# Shaping a nanobody against an M23 peptidase domain

The target was a peptidase M23 domain-containing protein from Limnobacter, possibly a single domain of it: MDFNIEANSHVYSPVFGKVVRIAAPYKSDDRFKGLVIEGLGRYEGYQIKLFYVDPHKEIVGRTVKQGETIGTAQDLTIKYPSITNHVHFEITLNGEQIDPSRFLQEEALCKN

The starting binder was this nanobody: EVQLVESGGGLVQAGGSLRLSCVASGISSLSIYMAWYRQPPGNERDWVATIFGSETYYADSVKGRFTVSRDNAKNTLYLQMNSLEPEDTATYYCWDDNYDIWGQGTLVTVSS

Predicted starting complex, target first:
Amino acid sequence: MDFNIEANSHVYSPVFGKVVRIAAPYKSDDRFKGLVIEGLGRYEGYQIKLFYVDPHKEIVGRTVKQGETIGTAQDLTIKYPSITNHVHFEITLNGEQIDPSRFLQEEALCKN
Amino acid sequence: EVQLVESGGGLVQAGGSLRLSCVASGISSLSIYMAWYRQPPGNERDWVATIFGSETYYADSVKGRFTVSRDNAKNTLYLQMNSLEPEDTATYYCWDDNYDIWGQGTLVTVSS
């Protein structure tokens, strides 16, 4: 699922979890990367994958709170000049794909 | 067939240094995304360091002491480990993202 966002905008963790590794959207193009977050606490069993995020260098290997900044959106126009800039979001629960839009909508309601 | 073979482990006193090597065979060049992990005795496998293109990332526990690097001419990934501590005792594994493969591991034992 793609979320429109301006390049260099802050990207936030959707869960309380651990940033367990860098994500690579392309095998041969190292200009683009992202993160994998494994959920903790009430998010146990969740895995979040984000592409097109330049991670804060210090965050990799650390636990993050829900809503903590984890990096900045990358500029996709260096590869796709006419693209609307975005972050790619995938989520699984115990290995099964979850609809990211439903997850984020429910979490936004709980934020208040 | 792509294979990763780690070497350079052994017994070392606290404060000492070791350099681990991971030789990749069955490929013409190293993948842009490779990492080192370690498994302490009786514990889960932990992330240590990542190389992604020209960028490097380190777990907090090894920052300033460990350096990941590569020699593309030799298809070899290195982990230089300085100022070793007993808590660094583990089997160290090399990982390659493109093939999702691990080496067999090399044991590092740090005595006090």

Residues are numbered sequentially along each chain, not by an antibody scheme. None of these binders was made or assayed, so every structure and binding effect is a prediction.

Let's begin with the site. The target's strands offered nonpolar I22 and charged R21, D54 and R62. Its loops supplied A24, a polar stretch from K27 to D30, and F32, K33, K57 and V60.

The nanobody gathered Y33 of CDR1 and F52 and Y57 of CDR2 around the target's I22, while its I32 and N98 met the polar stretch. Its E55 and D60 formed salt bridges with the target's K33 and R62, respectively, and its framework W47 lay against the target's V60 and G61. Each variant was built on, and compared with, the best design so far, which we'll call the baseline.

## The aromatic cluster around the target's I22

We begin in CDR2 with Y57F, which was predicted to bind worse. The tyrosine had rested against the target's I22, K57 and V60. Only a hydroxyl was removed, yet the binder could no longer be placed reliably, and the old contacts did not explain why.

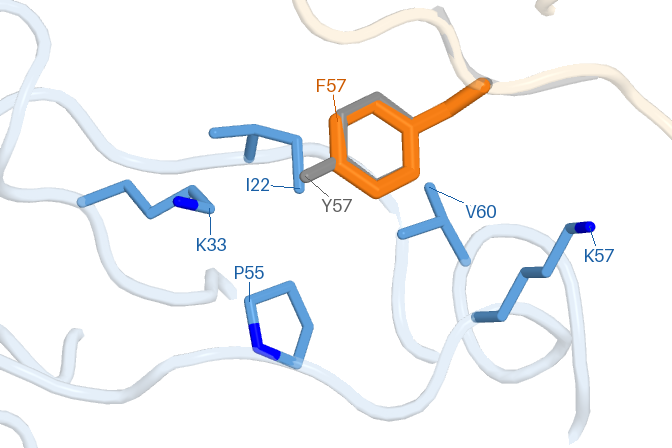
The binder's Y57F swap, with the old side chain in gray, the new one in orange, and the target's I22, K57 and V60 in blue. Each close-up shows one of several predicted models, with close polar atoms joined by dashes; a bond that most other predictions lack is treated as absent in the text.

F52M, in the same loop, also lowered predicted affinity. The ring had touched the target's I22, A24, D30 and K33, and with methionine no dependable pose emerged. A flexible chain may fill that space less well than a flat ring.

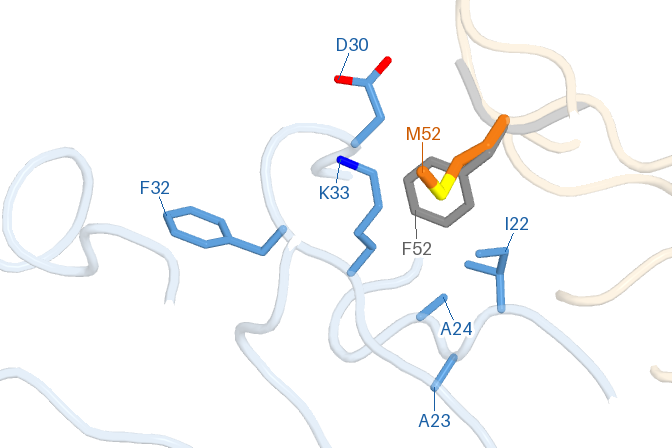
F52M, overlaid on the earlier pose, near the target's I22, A24, D30 and K33.

Pairing Y33Q in CDR1 with Y57F gave higher predicted affinity, and this became the baseline. Glutamine kept the tyrosine's hydrogen bond to the target's I22 backbone and its packing on that residue, but let go of A24. The binder's F57 still met the target's I22, K57 and V60. Notice that Y57F alone had lost ground, so Y33Q made the difference in this pairing, perhaps by offering the same hydrogen bond with less bulk.

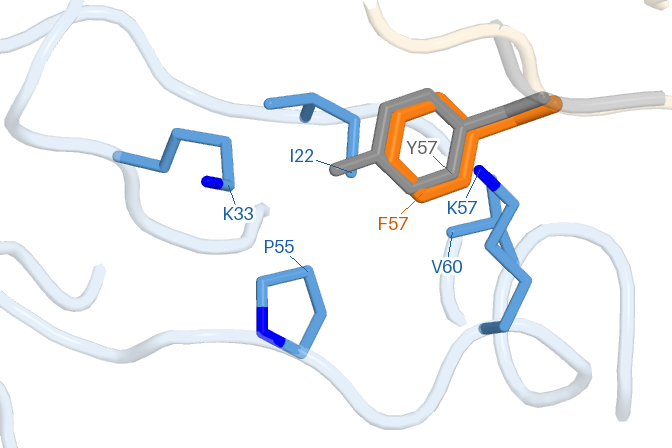
The Y57F half of the pair, beside the target's I22, K57 and V60.

With F57Q, predicted affinity was far lower. The ring's contacts with the target's I22, K57 and V60 gave way to an uncertain pose. A polar amide is probably a poor partner for two aliphatic side chains and the stem of a lysine.

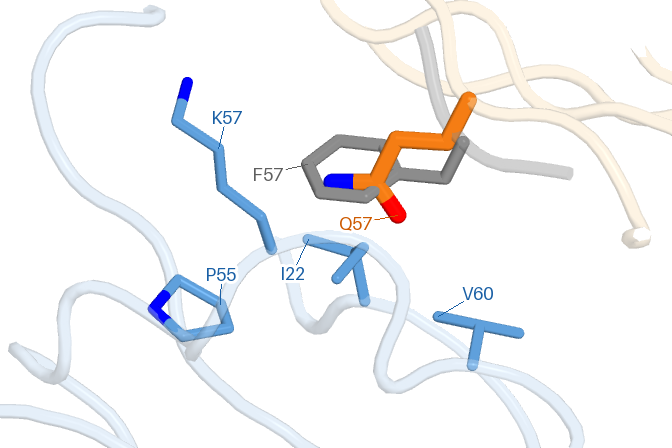
F57Q with the target's I22, P55, K57 and V60.

F52L was predicted to bind far worse. Leucine is still hydrophobic, but once it replaced the ring lying between the target's I22, A24, D30 and K33, the binder had no clear placement. Together with methionine, this suggested that shape mattered here as well as hydrophobicity.

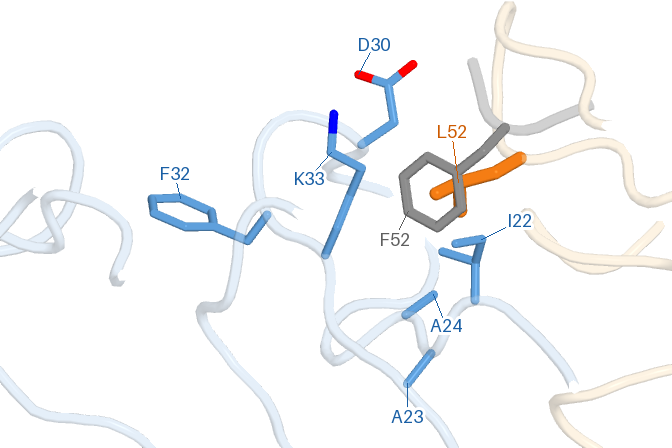
F52L among the target's I22, A24, D30 and K33.

## The target's K27 loop and the neighboring surface

Now to CDR3, where N98D and D100E together sharply lowered predicted affinity. The binder's N98 had leaned on the target's K27, while its D100 had no lasting partner. You might expect an acid to suit a nearby lysine, but no trustworthy pose resulted, and the two swaps' effects could not be separated.

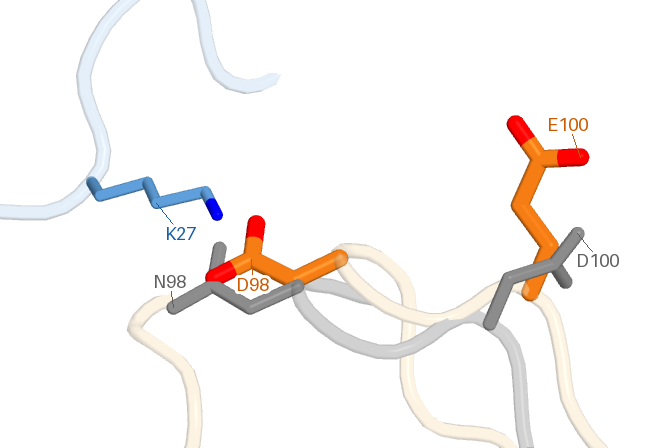
N98D and D100E with the target's K27.

The CDR1 swap I32D was predicted to bind much worse. Isoleucine had lain along the target's K27, S28, D29 and D30, and aspartate left the pose unresolved. It plausibly gave up nonpolar packing while bringing a negative charge close to two others.

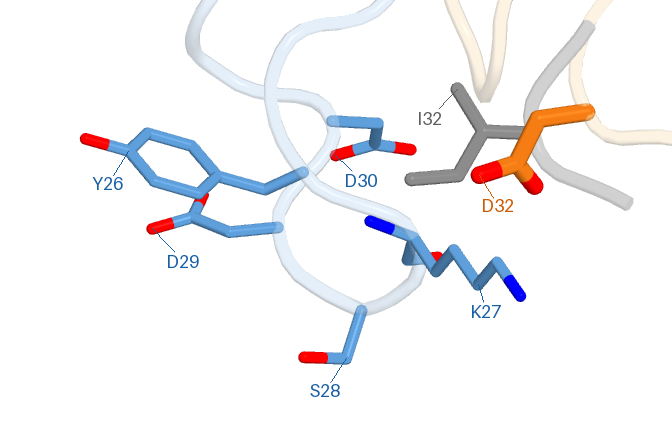
I32D beside the target's Y26 to D30.

Combining Q33V in CDR1 with E55D in CDR2 made predicted affinity far lower. Valine's side chain cannot reproduce glutamine's hydrogen bond to the target's I22 backbone, and the shorter aspartate may have struggled to reach the target's K33. With no reliable complex to inspect, either could have been responsible.

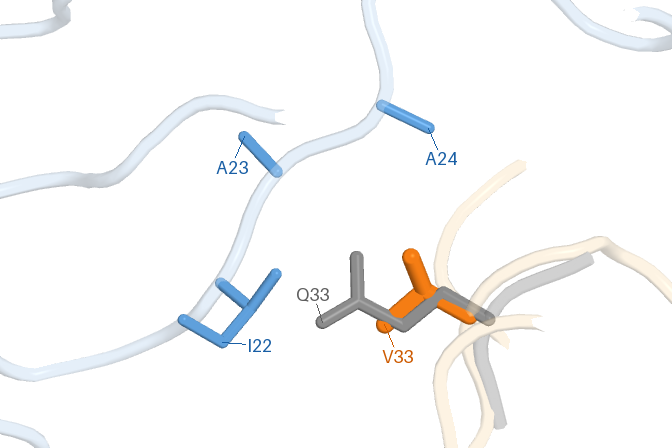
Q33V near the target's I22, A23 and A24.

The variant carrying F57L and the CDR3 swap D97L was predicted to bind far worse. It removed the ring from the target's I22, K57 and V60, along with an acid that had only grazed the target's A24. The pose became uncertain. Lost ring packing was a reasonable suspect, though unproven.

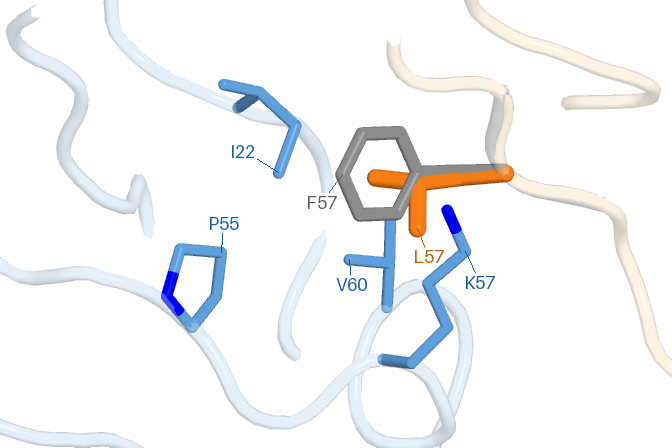
F57L, superimposed on the earlier pose, with the target's I22, P55, K57 and V60.

For G53A with F57Q, both in CDR2, predicted affinity was again far lower. The glycine had just brushed the target's D30, and the variant found no convincing placement. F57Q had already been costly alone, so we learned only that alanine did not rescue it.

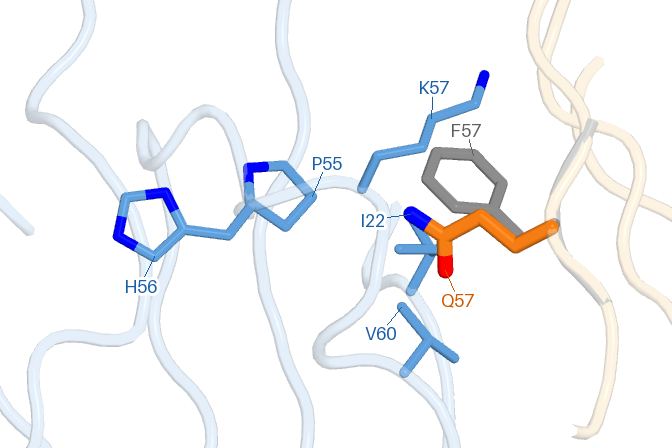
F57Q, laid over the earlier pose, near the target's I22, P55, K57 and V60.

## CDR1 beside the polar stretch

I32V was predicted to bind better and was carried forward. In this model valine stayed against the target's S28 and D30 but released K27 and D29. Elsewhere, the binder's F52 gained packing on the target's F32, and its N98 gained a hydrogen bond to the target's K27 backbone. Trimming one carbon, without adding charge as aspartate had, may have let the neighboring loops settle closer.

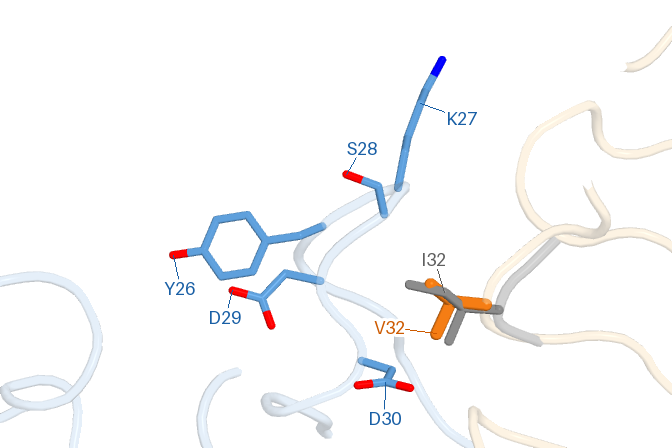
I32V alongside the target's Y26 to D30.

L30P, also in CDR1, raised predicted affinity and joined the baseline. Neither leucine nor proline held a steady contact with the target, although the backbone of the binder's N98 picked up a hydrogen bond to the target's K27. Proline restricts backbone motion, so it may have helped indirectly by steadying CDR1.

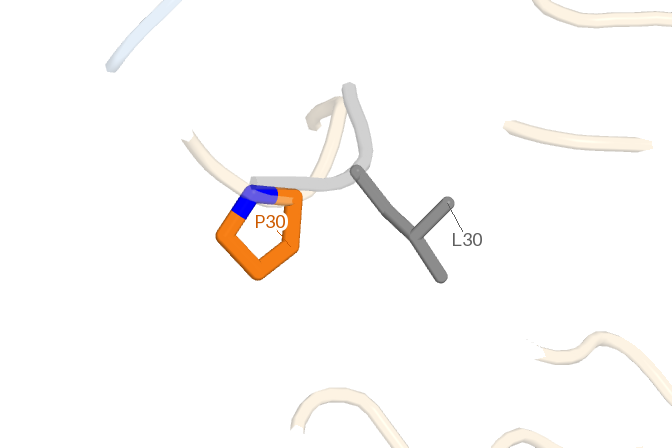
L30P, with no target residue near enough to draw.

## The center and rim of the interface

On this baseline, F52M was predicted to bind far worse. This time there was a pose to read: methionine kept the target's I22, A24 and K33 but lost D30 and F32. That supported the idea that the ring's breadth let it span the patch.

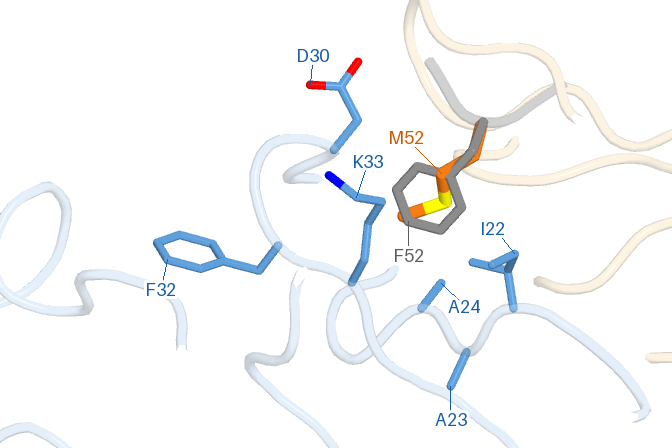
F52M with the target's I22, A24, D30, F32 and K33.

Y58R in CDR2 left predicted affinity about the same and was not kept. Neither side chain engaged the target consistently. The binder's K63 traded its closeness to the target's like-charged R62 for a salt bridge with the target's E58, but this apparently favorable exchange brought no clear gain.

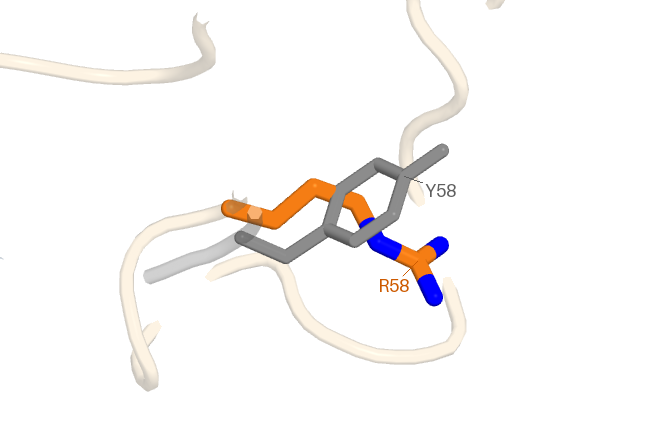
Y58R, with no target residue within drawing range.

With D97E in CDR3, predicted affinity was lower. Aspartate had scarcely reached the target's A24. Glutamate packed against it, hydrogen-bonded to its backbone and formed a salt bridge with the target's R21, while the binder's V32 also gained contact with A24. The contacts did not explain the loss, a reminder that a busier interface need not be a better one.

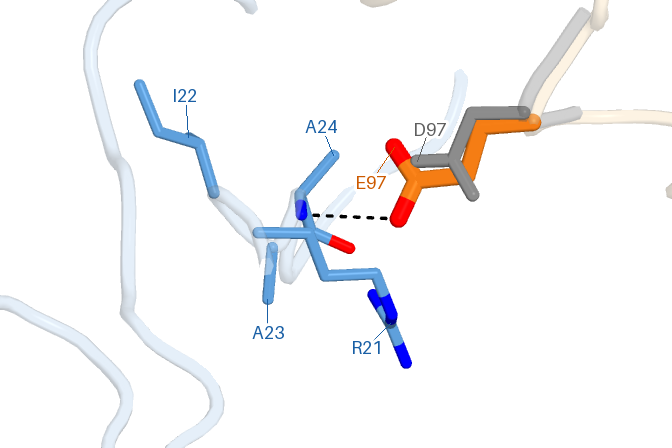
D97E facing the target's R21, I22, A23 and A24.

Together, V32F and F57L gave much lower predicted affinity. In the baseline, valine touched the target's K27, S28 and D30, and phenylalanine touched its I22, P55 and K57. The variant could not be positioned with confidence. Crowding at the polar stretch, loss of the CDR2 ring, or both might have been the cause.

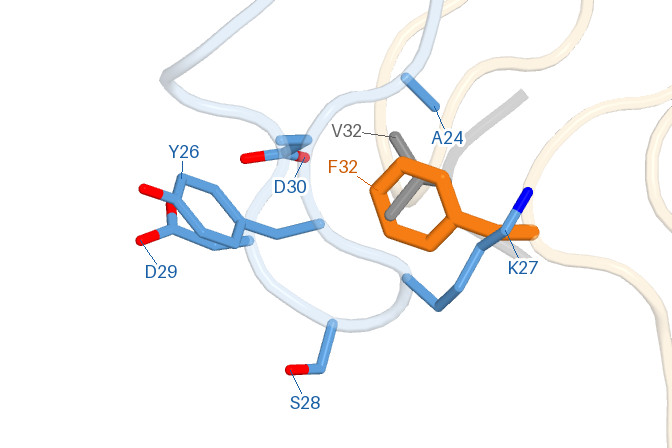
V32F near the target's A24 and Y26 to D30.

The pair F52E and N98D was predicted to bind far worse. It replaced both the broadly packed ring and the asparagine that was hydrogen-bonded to the target's K27, and no credible pose remained. Added negative charge may have been unwelcome near the target's D29 and D30, but neither swap was tried alone.

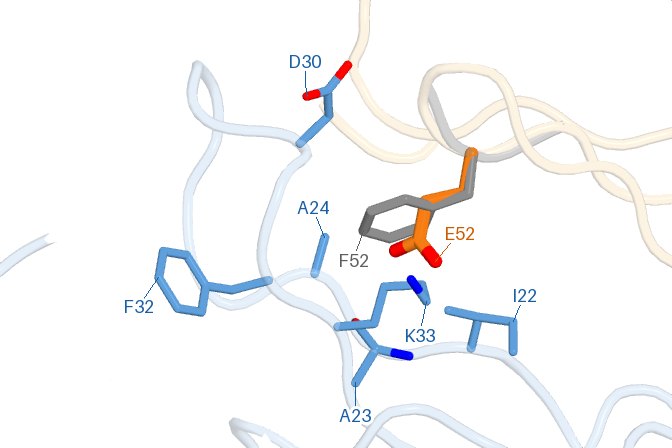
F52E, placed on the earlier pose, among the target's I22, A24, D30, F32 and K33.

Q33W in CDR1 sent predicted affinity far lower. Glutamine had packed on the target's I22 and hydrogen-bonded to its backbone, whereas tryptophan left the binder without a settled placement. Tyrosine had made that bond too, so the larger indole probably failed to fit or to present its donor suitably.

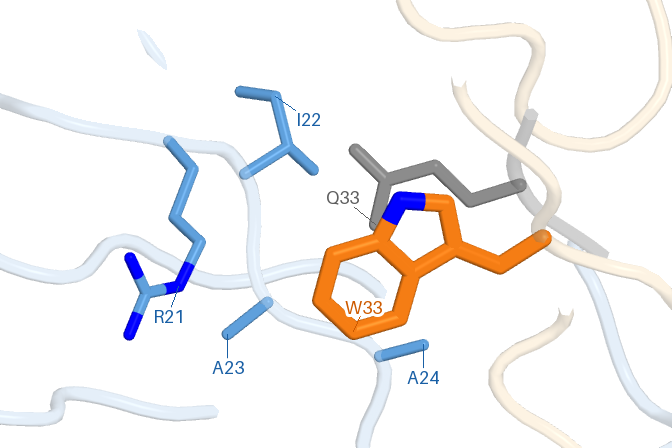
Q33W next to the target's R21, I22, A23 and A24.

## The whole interface

The best design carried L30P, I32V, Y33Q and Y57F. It was predicted to bind far better than the start, with moderate confidence in the modelled interface.

Its sequence was: EVQLVESGGGLVQAGGSLRLSCVASGISSPSVQMAWYRQPPGNERDWVATIFGSETFYADSVKGRFTVSRDNAKNTLYLQMNSLEPEDTATYYCWDDNYDIWGQGTLVTVSS

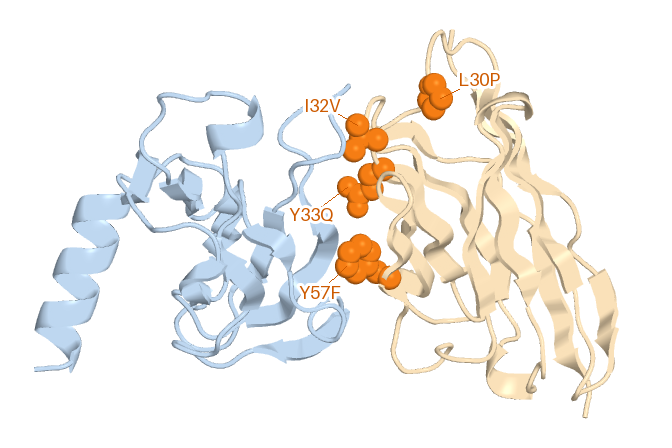
The final complex, with the target in pale blue, the binder in pale orange, and side chains that differ from the start as orange spheres.

So what did this target want? The predictions favored a cluster around its I22: phenylalanines at binder positions 52 and 57, with glutamine at 33 hydrogen-bonding to the target's backbone. Beside the polar stretch, they favored a small nonpolar valine at binder position 32 and an asparagine at 98 to hold the target's K27, with the binder's P30 apparently helping from outside the interface. The binder's W47 packing and its E55 and D60 salt bridges persisted, although none was probed alone.

The predictions argued against replacing either phenylalanine with a nonaromatic side chain, putting aspartate at binder position 32 or tryptophan at 33, and assuming that an extra salt bridge would help. They favored flat rings on the nonpolar patch and compact, uncharged side chains along the polar loop.